The target was a bacterial HD domain-containing protein. Its site was a largely helical surface, with a patch of aromatic and aliphatic side chains bordered by polar residues and loops.

Target sequence: MTLNRQNILDFFPALNEVTNKQWVDTACDIWIEAFEKSDWKDVQDAQFAMRAPNVPLVQHTNSVVDNALKVAKRTITEYNYPLDLDILIISGVLHDVCKLEEMTYAEGGVGTSKKSDIGAIYQHGFLSGFYAQKYNLPKEVVAFCVSHAGQSKLLPKTKEELILFYCDVMDADLHFMEANVPLTLEVD

The starting design was a 63-residue minibinder: MKSKDEELEEFAKIMVENFGEDFKDYIESYADDDDDDDDDDGKFSKEEVAKYMKIFDEEYGNR

A model of the two together, with the target as the first chain:
Amino acid sequence: MTLNRQNILDFFPALNEVTNKQWVDTACDIWIEAFEKSDWKDVQDAQFAMRAPNVPLVQHTNSVVDNALKVAKRTITEYNYPLDLDILIISGVLHDVCKLEEMTYAEGGVGTSKKSDIGAIYQHGFLSGFYAQKYNLPKEVVAFCVSHAGQSKLLPKTKEELILFYCDVMDADLHFMEANVPLTLEVD
Amino acid sequence: MKSKDEELEEFAKIMVENFGEDFKDYIESYADDDDDDDDDDGKFSKEEVAKYMKIFDEEYGNR
Repeated sequence: MTLNRQNILDFFPALNEVTNKQWVDTACDIWIEAFEKSDWKDVQDAQFAMRAPNVPLVQHTNSVVDNALKVAKRTITEYNYPLDLDILIISGVLHDVCKLEEMTYAEGGVGTSKKSDIGAIYQHGFLSGFYAQKYNLPKEVVAFCVSHAGQSKLLPKTKEELILFYCDVMDADLHFMEANVPLTLEVD
Repeated sequence: MKSKDEELEEFAKIMVENFGEDFKDYIESYADDDDDDDDDDGKFSKEEVAKYMKIFDEEYGNR
């Protein structure tokens, strides 16, 4: 398929709430570039994880962002804590984008995935952060892309990172629990 | 024209500048081991780990 900016906006409706429209365009272009460099024939064939099949990466990404935005809005309404919704949304949309390059089709067909040649060399958070840095997104976006997995001992330093971290782990672990595999919370 | 490898090395230097020892810990957390090829969090190859650790030593050692 040919992927365009409107497709990305349709996948991630939270992007319509971002006030910095240049960041929206940049996030869309990063998804398009990563898809073009991937082996996927349809962006929706890309999977969230090898251990939890039949969860499209786009669907996982949208769930994390949508949940994080709801939590952030409730936090602002109930407690008047300041939050940067532009950073939250852009970081959430981009955090797993380089899983497009990290994985490819497996023999089980659509719904399954395996490591690509790129995935054998590079961690997707590093590649996602690289795109964010290359295209001049804020350092907070770069930092979250790189550090969003808990294994690095990098604790969330902002409320945006904290919300995204828990929403990401929650969505991932719901899929892992459904698949009867170990949760990210169990891995040390 | 910069290669992808050169661009990623420059990015690693930026990460050392911004995160210091946290970047070292990040690279080590995702270093390839021989036991688990199904890691959904992704890994760096052994060659890339060695490269980025050398960059860390060179850039951080000047502090």

All structures and binding effects described here came from computer models, and none was measured.

In the starting model, Leu8 and Phe11 from the binder's first helix, Phe23 and Tyr26 from the second, Phe44 from a long acidic loop and Tyr52 from the third helix surrounded the target's Phe126. The loop also formed hydrogen bonds along the edge of the site.

Design 1 combined Phe11Gln with Gly42Lys and was expected to be a far weaker binder than the start. Phe11 had lain against the target's Phe126, Gly129, Phe130, Gln133 and Val142, while Gly42 only grazed the surface. The variant could not be placed reliably, so its new contacts were unknown. Replacing a ring with a polar amide on this greasy patch seemed costly, although the lysine may have contributed.

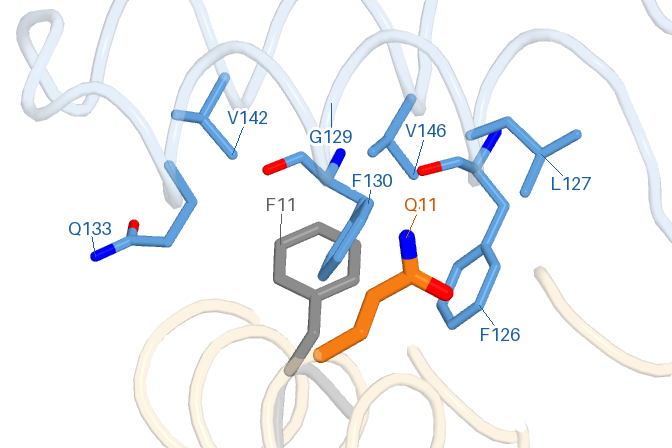
Phe11Gln overlaid on the earlier pose near target Phe126, Phe130 and Val142, with the old side chain gray, the new one orange and target residues blue. Dashes in these pictures mark polar contacts in a single prediction; some don't hold up in repeat predictions, and the text doesn't count them.

Design 2, Phe23Leu alone, was predicted to be severely damaging. Phe23 had reached from the second helix to the target's Phe126, and with leucine no dependable binding mode emerged. Since leucine is also hydrophobic, the position probably needed the size or flat face of the ring.

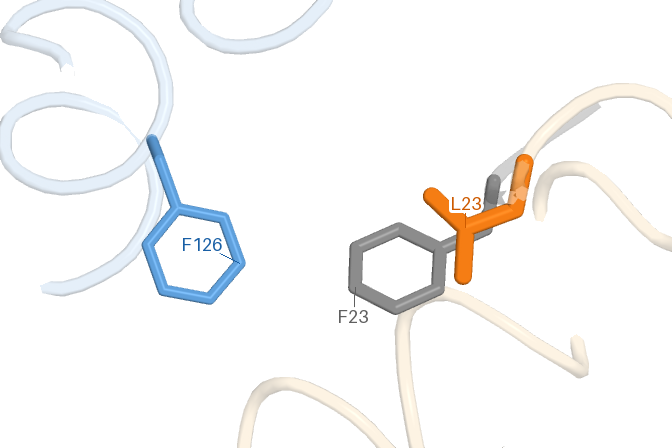
Phe23Leu beside the target's Phe126.

Val49Ser, in design 3, was expected to help, and it became part of the running best. Neither valine nor serine at this third-helix position made a persistent contact with the target, so the interface offered no explanation for the gain.

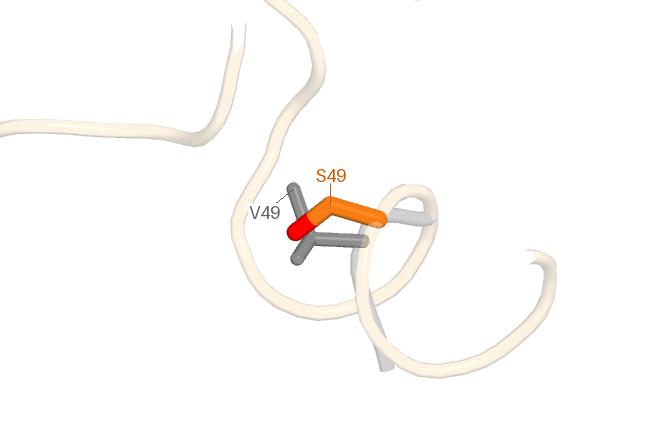
Val49Ser, with no target residue near enough to draw.

Design 4 added Ser29Ala and Glu48Thr and was expected to be a stronger binder, so both were kept. In the third helix, Glu48 had rested on the target's Ile121 and Tyr122, whereas the shorter threonine touched only Tyr122. Position 29 remained at the fringe, near target Gln151, and the binder's Ala12 gained contact with target Phe126. Alanine may have steadied the second helix, or an uncharged threonine may have suited the tyrosine ring, but the effects were not separated.

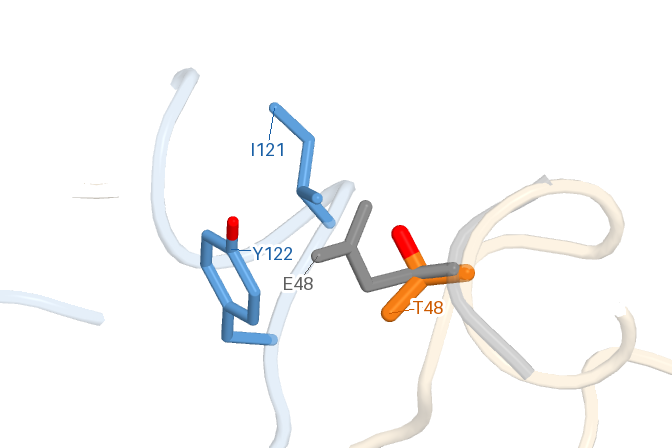
Glu48Thr beside the target's Ile121 and Tyr122.

Glu7Arg and Leu8Ala, paired in design 5, were predicted to be very harmful. Both original residues had leaned on the target's Phe130, and Leu8 also met its Tyr122, Phe126 and Leu127. No convincing complex was obtained. Alanine plausibly left a hollow among those hydrophobic side chains, though the neighboring charge reversal could also have mattered.

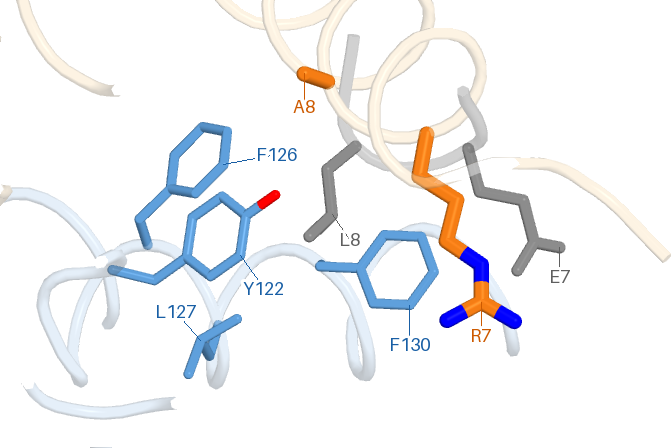
Leu8Ala and Glu7Arg overlaid on the earlier pose, with target Tyr122, Phe126, Leu127 and Phe130.

Design 6 introduced Asp32Pro, which was predicted to be harmless but brought no gain and was not kept. Neither residue at this loop position engaged the target consistently. Farther along, a hydrogen bond to target Gln151 passed from the binder's Asp41 to Lys43, suggesting that the loop could adjust to the rigid proline.

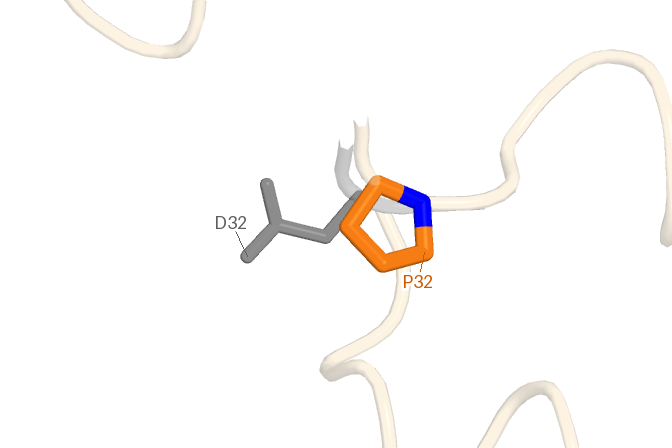
Asp32Pro, with no target residue within drawing range.

Asp25Leu, in design 7, was predicted to be tolerated, leaving the running best unchanged. Leucine settled against the target's Leu154, which aspartate had only brushed. However, the binder's Tyr30 lost a hydrogen bond to the backbone of target Ser152, and its Asp41 let go of target Gln151, perhaps cancelling the hydrophobic gain.

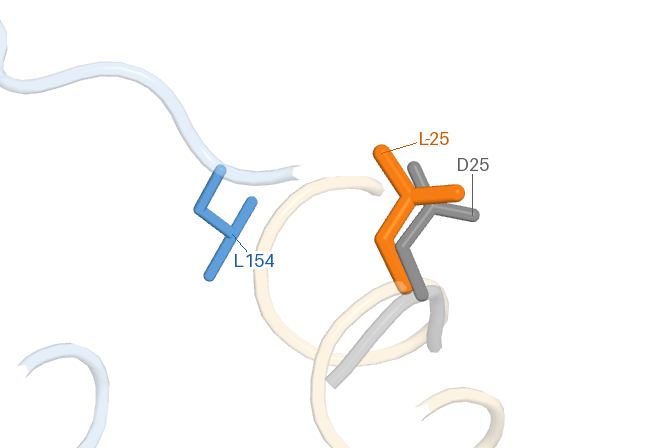
Asp25Leu next to the target's Leu154.

Design 8 carried Asp5Glu, Tyr26Phe, Glu28Lys and Thr48Glu, and was expected to be a weaker binder. Phe26 still sat against the target's Gln123, Phe126 and Val146, but without a hydroxyl it lost the hydrogen bonds to Gln123 and the Phe126 backbone. Glu5 gave up the aspartate's hydrogen bond to target Tyr122, position 48 reverted to glutamate and regained target Ile121, and position 28 stayed out of the interface. The missing hydroxyl was a reasonable suspect, though it was not tested alone.

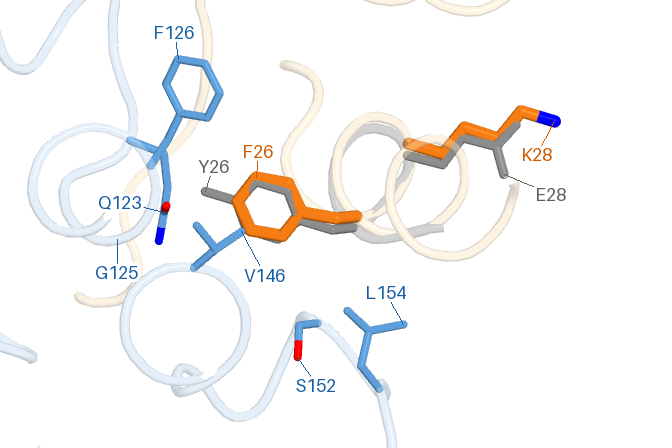
Tyr26Phe and Glu28Lys, with target residues including Gln123, Phe126 and Val146.

In design 9, Phe11Lys, Ala29Lys, Asp40Lys and Lys43Leu were together expected to hurt badly. The model found no trustworthy placement. Lysine put a charge where Phe11 had covered hydrophobic surface, and it reversed the charge of Asp40, which had formed a salt bridge with the target's Arg51 and hydrogen bonds to the backbone of target Met50 and Arg51. Either change could have been serious, whereas positions 29 and 43 had made only glancing contacts.

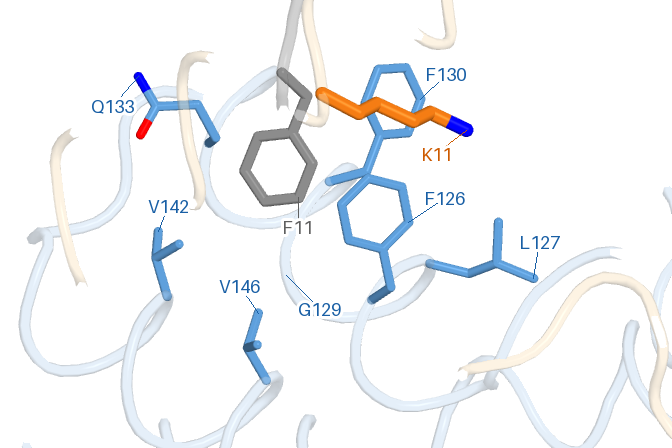
Phe11Lys overlaid on the earlier pose, near target Phe126, Phe130, Val142 and Val146.

Design 10 paired Lys43Leu with Phe44Gln, a combination predicted to be highly damaging. Position 43 remained peripheral, but Gln44 held only the target's Tyr122, where the ring had also covered Gln123 and Phe126. The binder's Tyr26 lost target Gln123 and picked up Ser147 and Leu154, while its Ala12 left target Phe126. This suggested that Phe44 helped organize the surrounding interface.

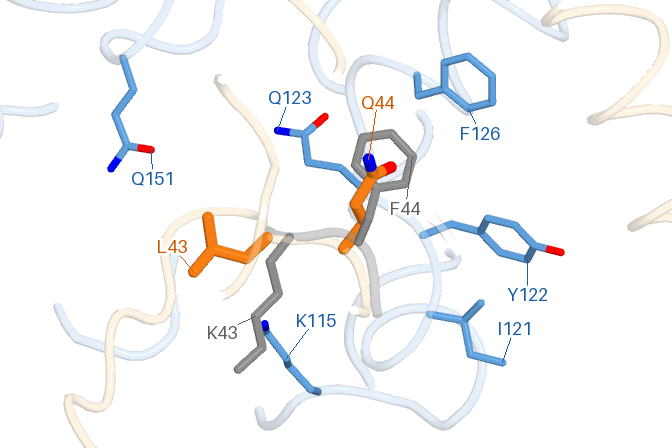
Phe44Gln and Lys43Leu, with target residues including Tyr122, Gln123 and Phe126.

Design 11 brought together Lys4Leu, Asp5Glu, Phe19Met and Asp25Leu, which were predicted to be advantageous and were all carried forward. In the previous running best, Lys4 had sat near the like charge of the target's Lys37, whereas Leu4 lay against target Phe130. Met19 contacted target Val146 instead of Ala143, and the binder's Met15 shifted from target Val146 to Val142. Leu25 again met target Leu154, and Glu5 again lost the hydrogen bond to target Tyr122. Since Asp25Leu alone had been neutral, trading repulsion for hydrophobic contact at position 4 was an attractive explanation, but the repacking around Met19 could also have helped.

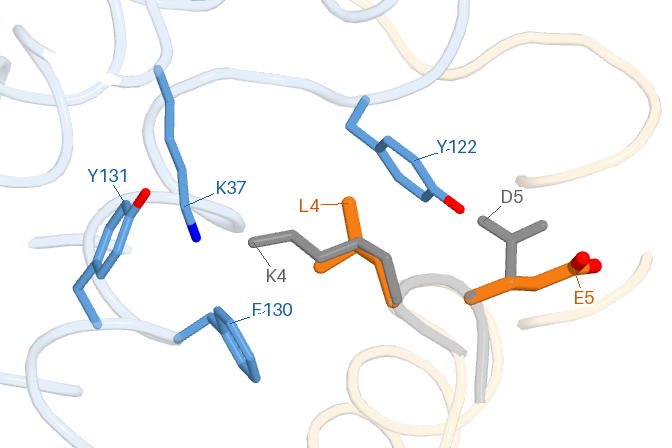
Lys4Leu and Asp5Glu, with target Lys37, Tyr122, Phe130 and Tyr131.

Asn18Tyr, in design 12, was expected to make little difference and was not retained. Asparagine had skimmed the target's Lys139, while tyrosine lay against its Gln133, Lys139 and Val142 and hydrogen-bonded to Gln133. The contacts did not explain why this fuller engagement brought no benefit.

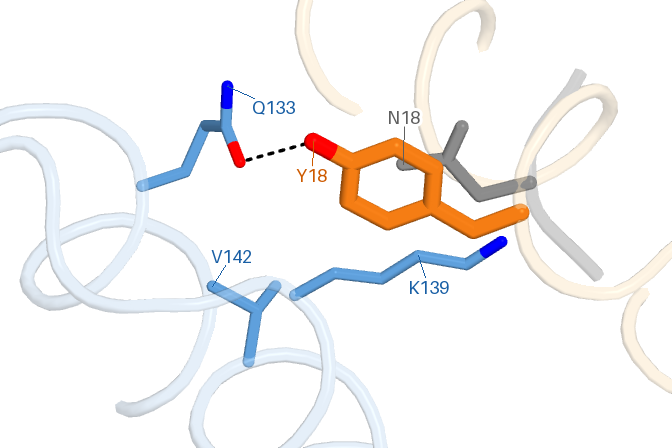
Asn18Tyr among the target's Gln133, Lys139 and Val142.

Design 13 tested Asp39Ser, which was predicted to be harmless without displacing the running best. Both residues bonded to the target's Lys115 through their own backbone, which probably explained why the carboxylate was dispensable.

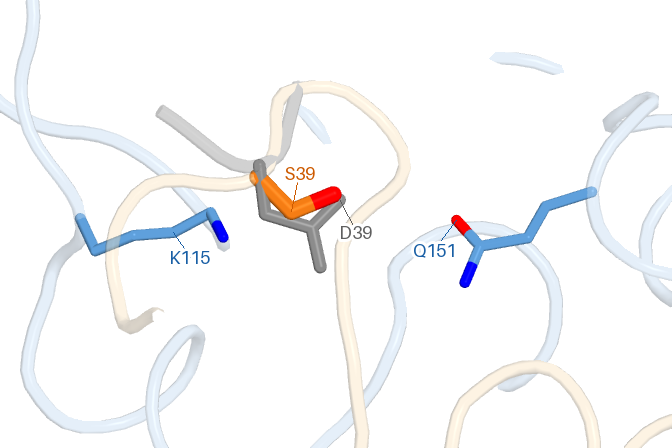
Asp39Ser with the target's Lys115 and Gln151.

With Met19Tyr, Tyr26Phe, Tyr30Phe and Ala31Asp, design 14 was expected to be a weaker binder. Tyr19 left the target's Val146 for Ala143 and a hydrogen bond to the Lys139 backbone. Phe30 preserved the tyrosine's contacts, and position 31 made no lasting contact either way. Phe26 once more lost the hydrogen bonds to target Gln123 and Phe126. Both designs lacking this hydroxyl had fared worse, which supported a role for it without proving one.

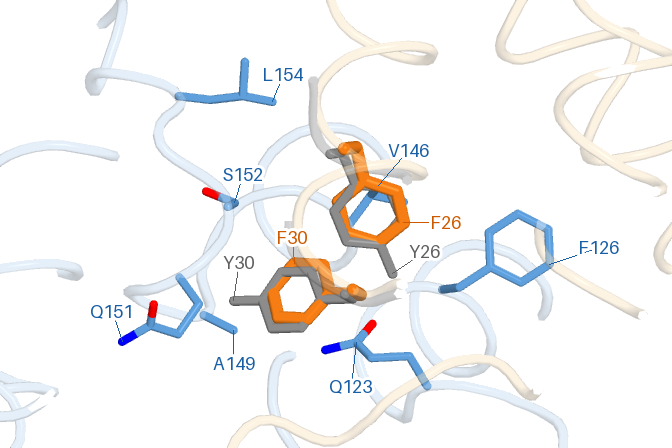
Tyr26Phe and Tyr30Phe, with target residues including Gln123, Phe126, Ala149 and Gln151.

Glu17Lys, Met19Leu, Leu25Glu and Ile27Val, in design 15, were predicted to be tolerated, and the running best stood. Positions 17 and 27 had no stable target contacts before or after. Leu19 only brushed the target's Ala143 and Val146, and Glu25 still rested on its Leu154, presumably through the aliphatic part of the side chain. Position 25 thus seemed to accept either an acidic or a hydrophobic residue.

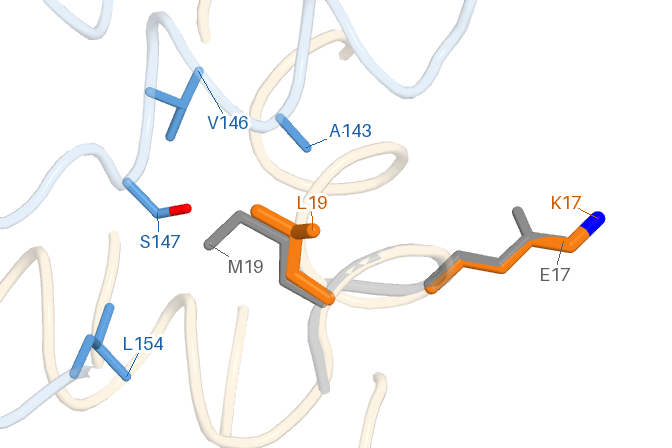
Met19Leu and Glu17Lys, with target Ala143, Val146, Ser147 and Leu154.

Design 16 joined Asp39Ser to Gly42Asn, a pair expected neither to help nor to hurt, and it was set aside. Where glycine had hardly touched, Asn42 nestled against the target's Glu102 and Gln123, hydrogen-bonding to its His124 side chain and to the backbone of Gly119, Tyr122 and His124. The binder's Asp41 took over the bond to target Lys115 from position 39. Meanwhile, Asp40 lost its salt bridge to target Arg51 and its hydrogen bond to target Met50, so the loop apparently exchanged one polar anchor for another.

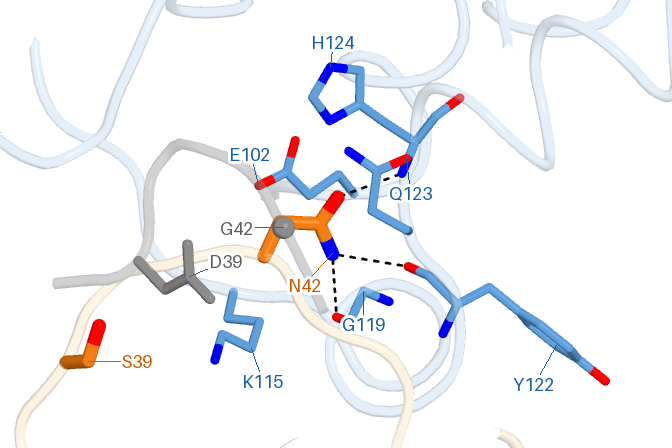
Gly42Asn and Asp39Ser, with target residues including Glu102, Lys115, Gln123 and His124.

Design 17 combined Glu7Val, Ala12Leu, Met15Ile and Lys43Thr and was expected to be a much weaker binder. Val7 and Leu12 kept their respective contacts with the target's Phe130 and Phe126, and Ile15 moved from target Val142 to Val146. Thr43 retained the backbone bond to target Gln123 and added a hydrogen bond to target Lys115. Elsewhere, the binder's Leu4 lost target Phe130 and its Asp39 lost target Lys115. These modest shifts did not readily explain so large a drop. Crowding at position 12, or beta-branched residues unsettling the first helix, were possible causes.

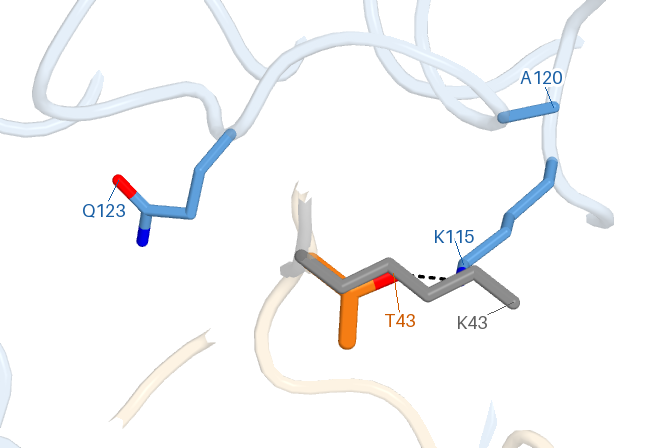
Lys43Thr with the target's Lys115, Ala120 and Gln123.

The best overall was design 11, which was expected to be a far stronger binder than the start and had a confidently modelled interface. It carried Lys4Leu, Asp5Glu, Phe19Met, Asp25Leu, Ser29Ala, Glu48Thr and Val49Ser.

Final sequence: MKSLEEELEEFAKIMVENMGEDFKLYIEAYADDDDDDDDDDGKFSKETSAKYMKIFDEEYGNR

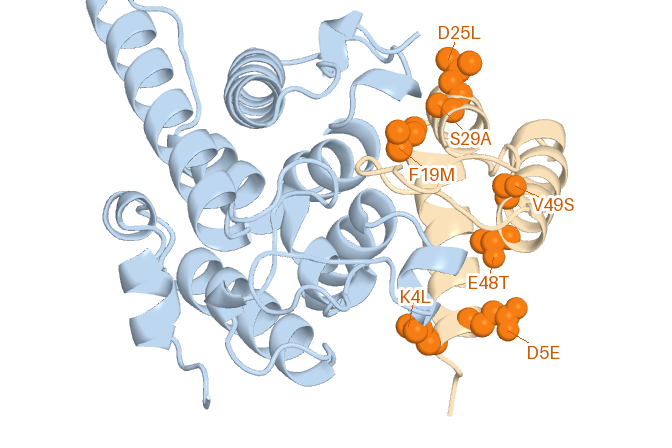
The final complex, with the target pale blue, the binder pale orange and side chains that differ from the start shown as orange spheres.

Taken together, the predictions favored a close-fitting hydrophobic cluster around the target's Phe126 and Phe130, with leucine at binder position 8 and aromatic rings at 11, 23 and 44. Every design that shortened one of these or made it polar fared far worse, though only Phe23 was tested alone. They also appeared to favor tyrosine at 26, whose hydroxyl bonded to target Gln123 and the Phe126 backbone, and a polar anchor in the loop, such as Asp40 against target Arg51.

Around that core, the improved designs had leucine at binder position 4, methionine at 19 and small uncharged residues at 29, 48 and 49, with only the serine at 49 shown to help by itself. Positions 18, 25, 32 and 39 accepted the substitutions tried, and extra contacts at the rim did not necessarily raise predicted affinity. The changes to avoid were those that trimmed the core, put polar or charged groups into it, or removed the Tyr26 hydroxyl, and, more tentatively, those that added bulk at position 12 or beta-branching along the first helix.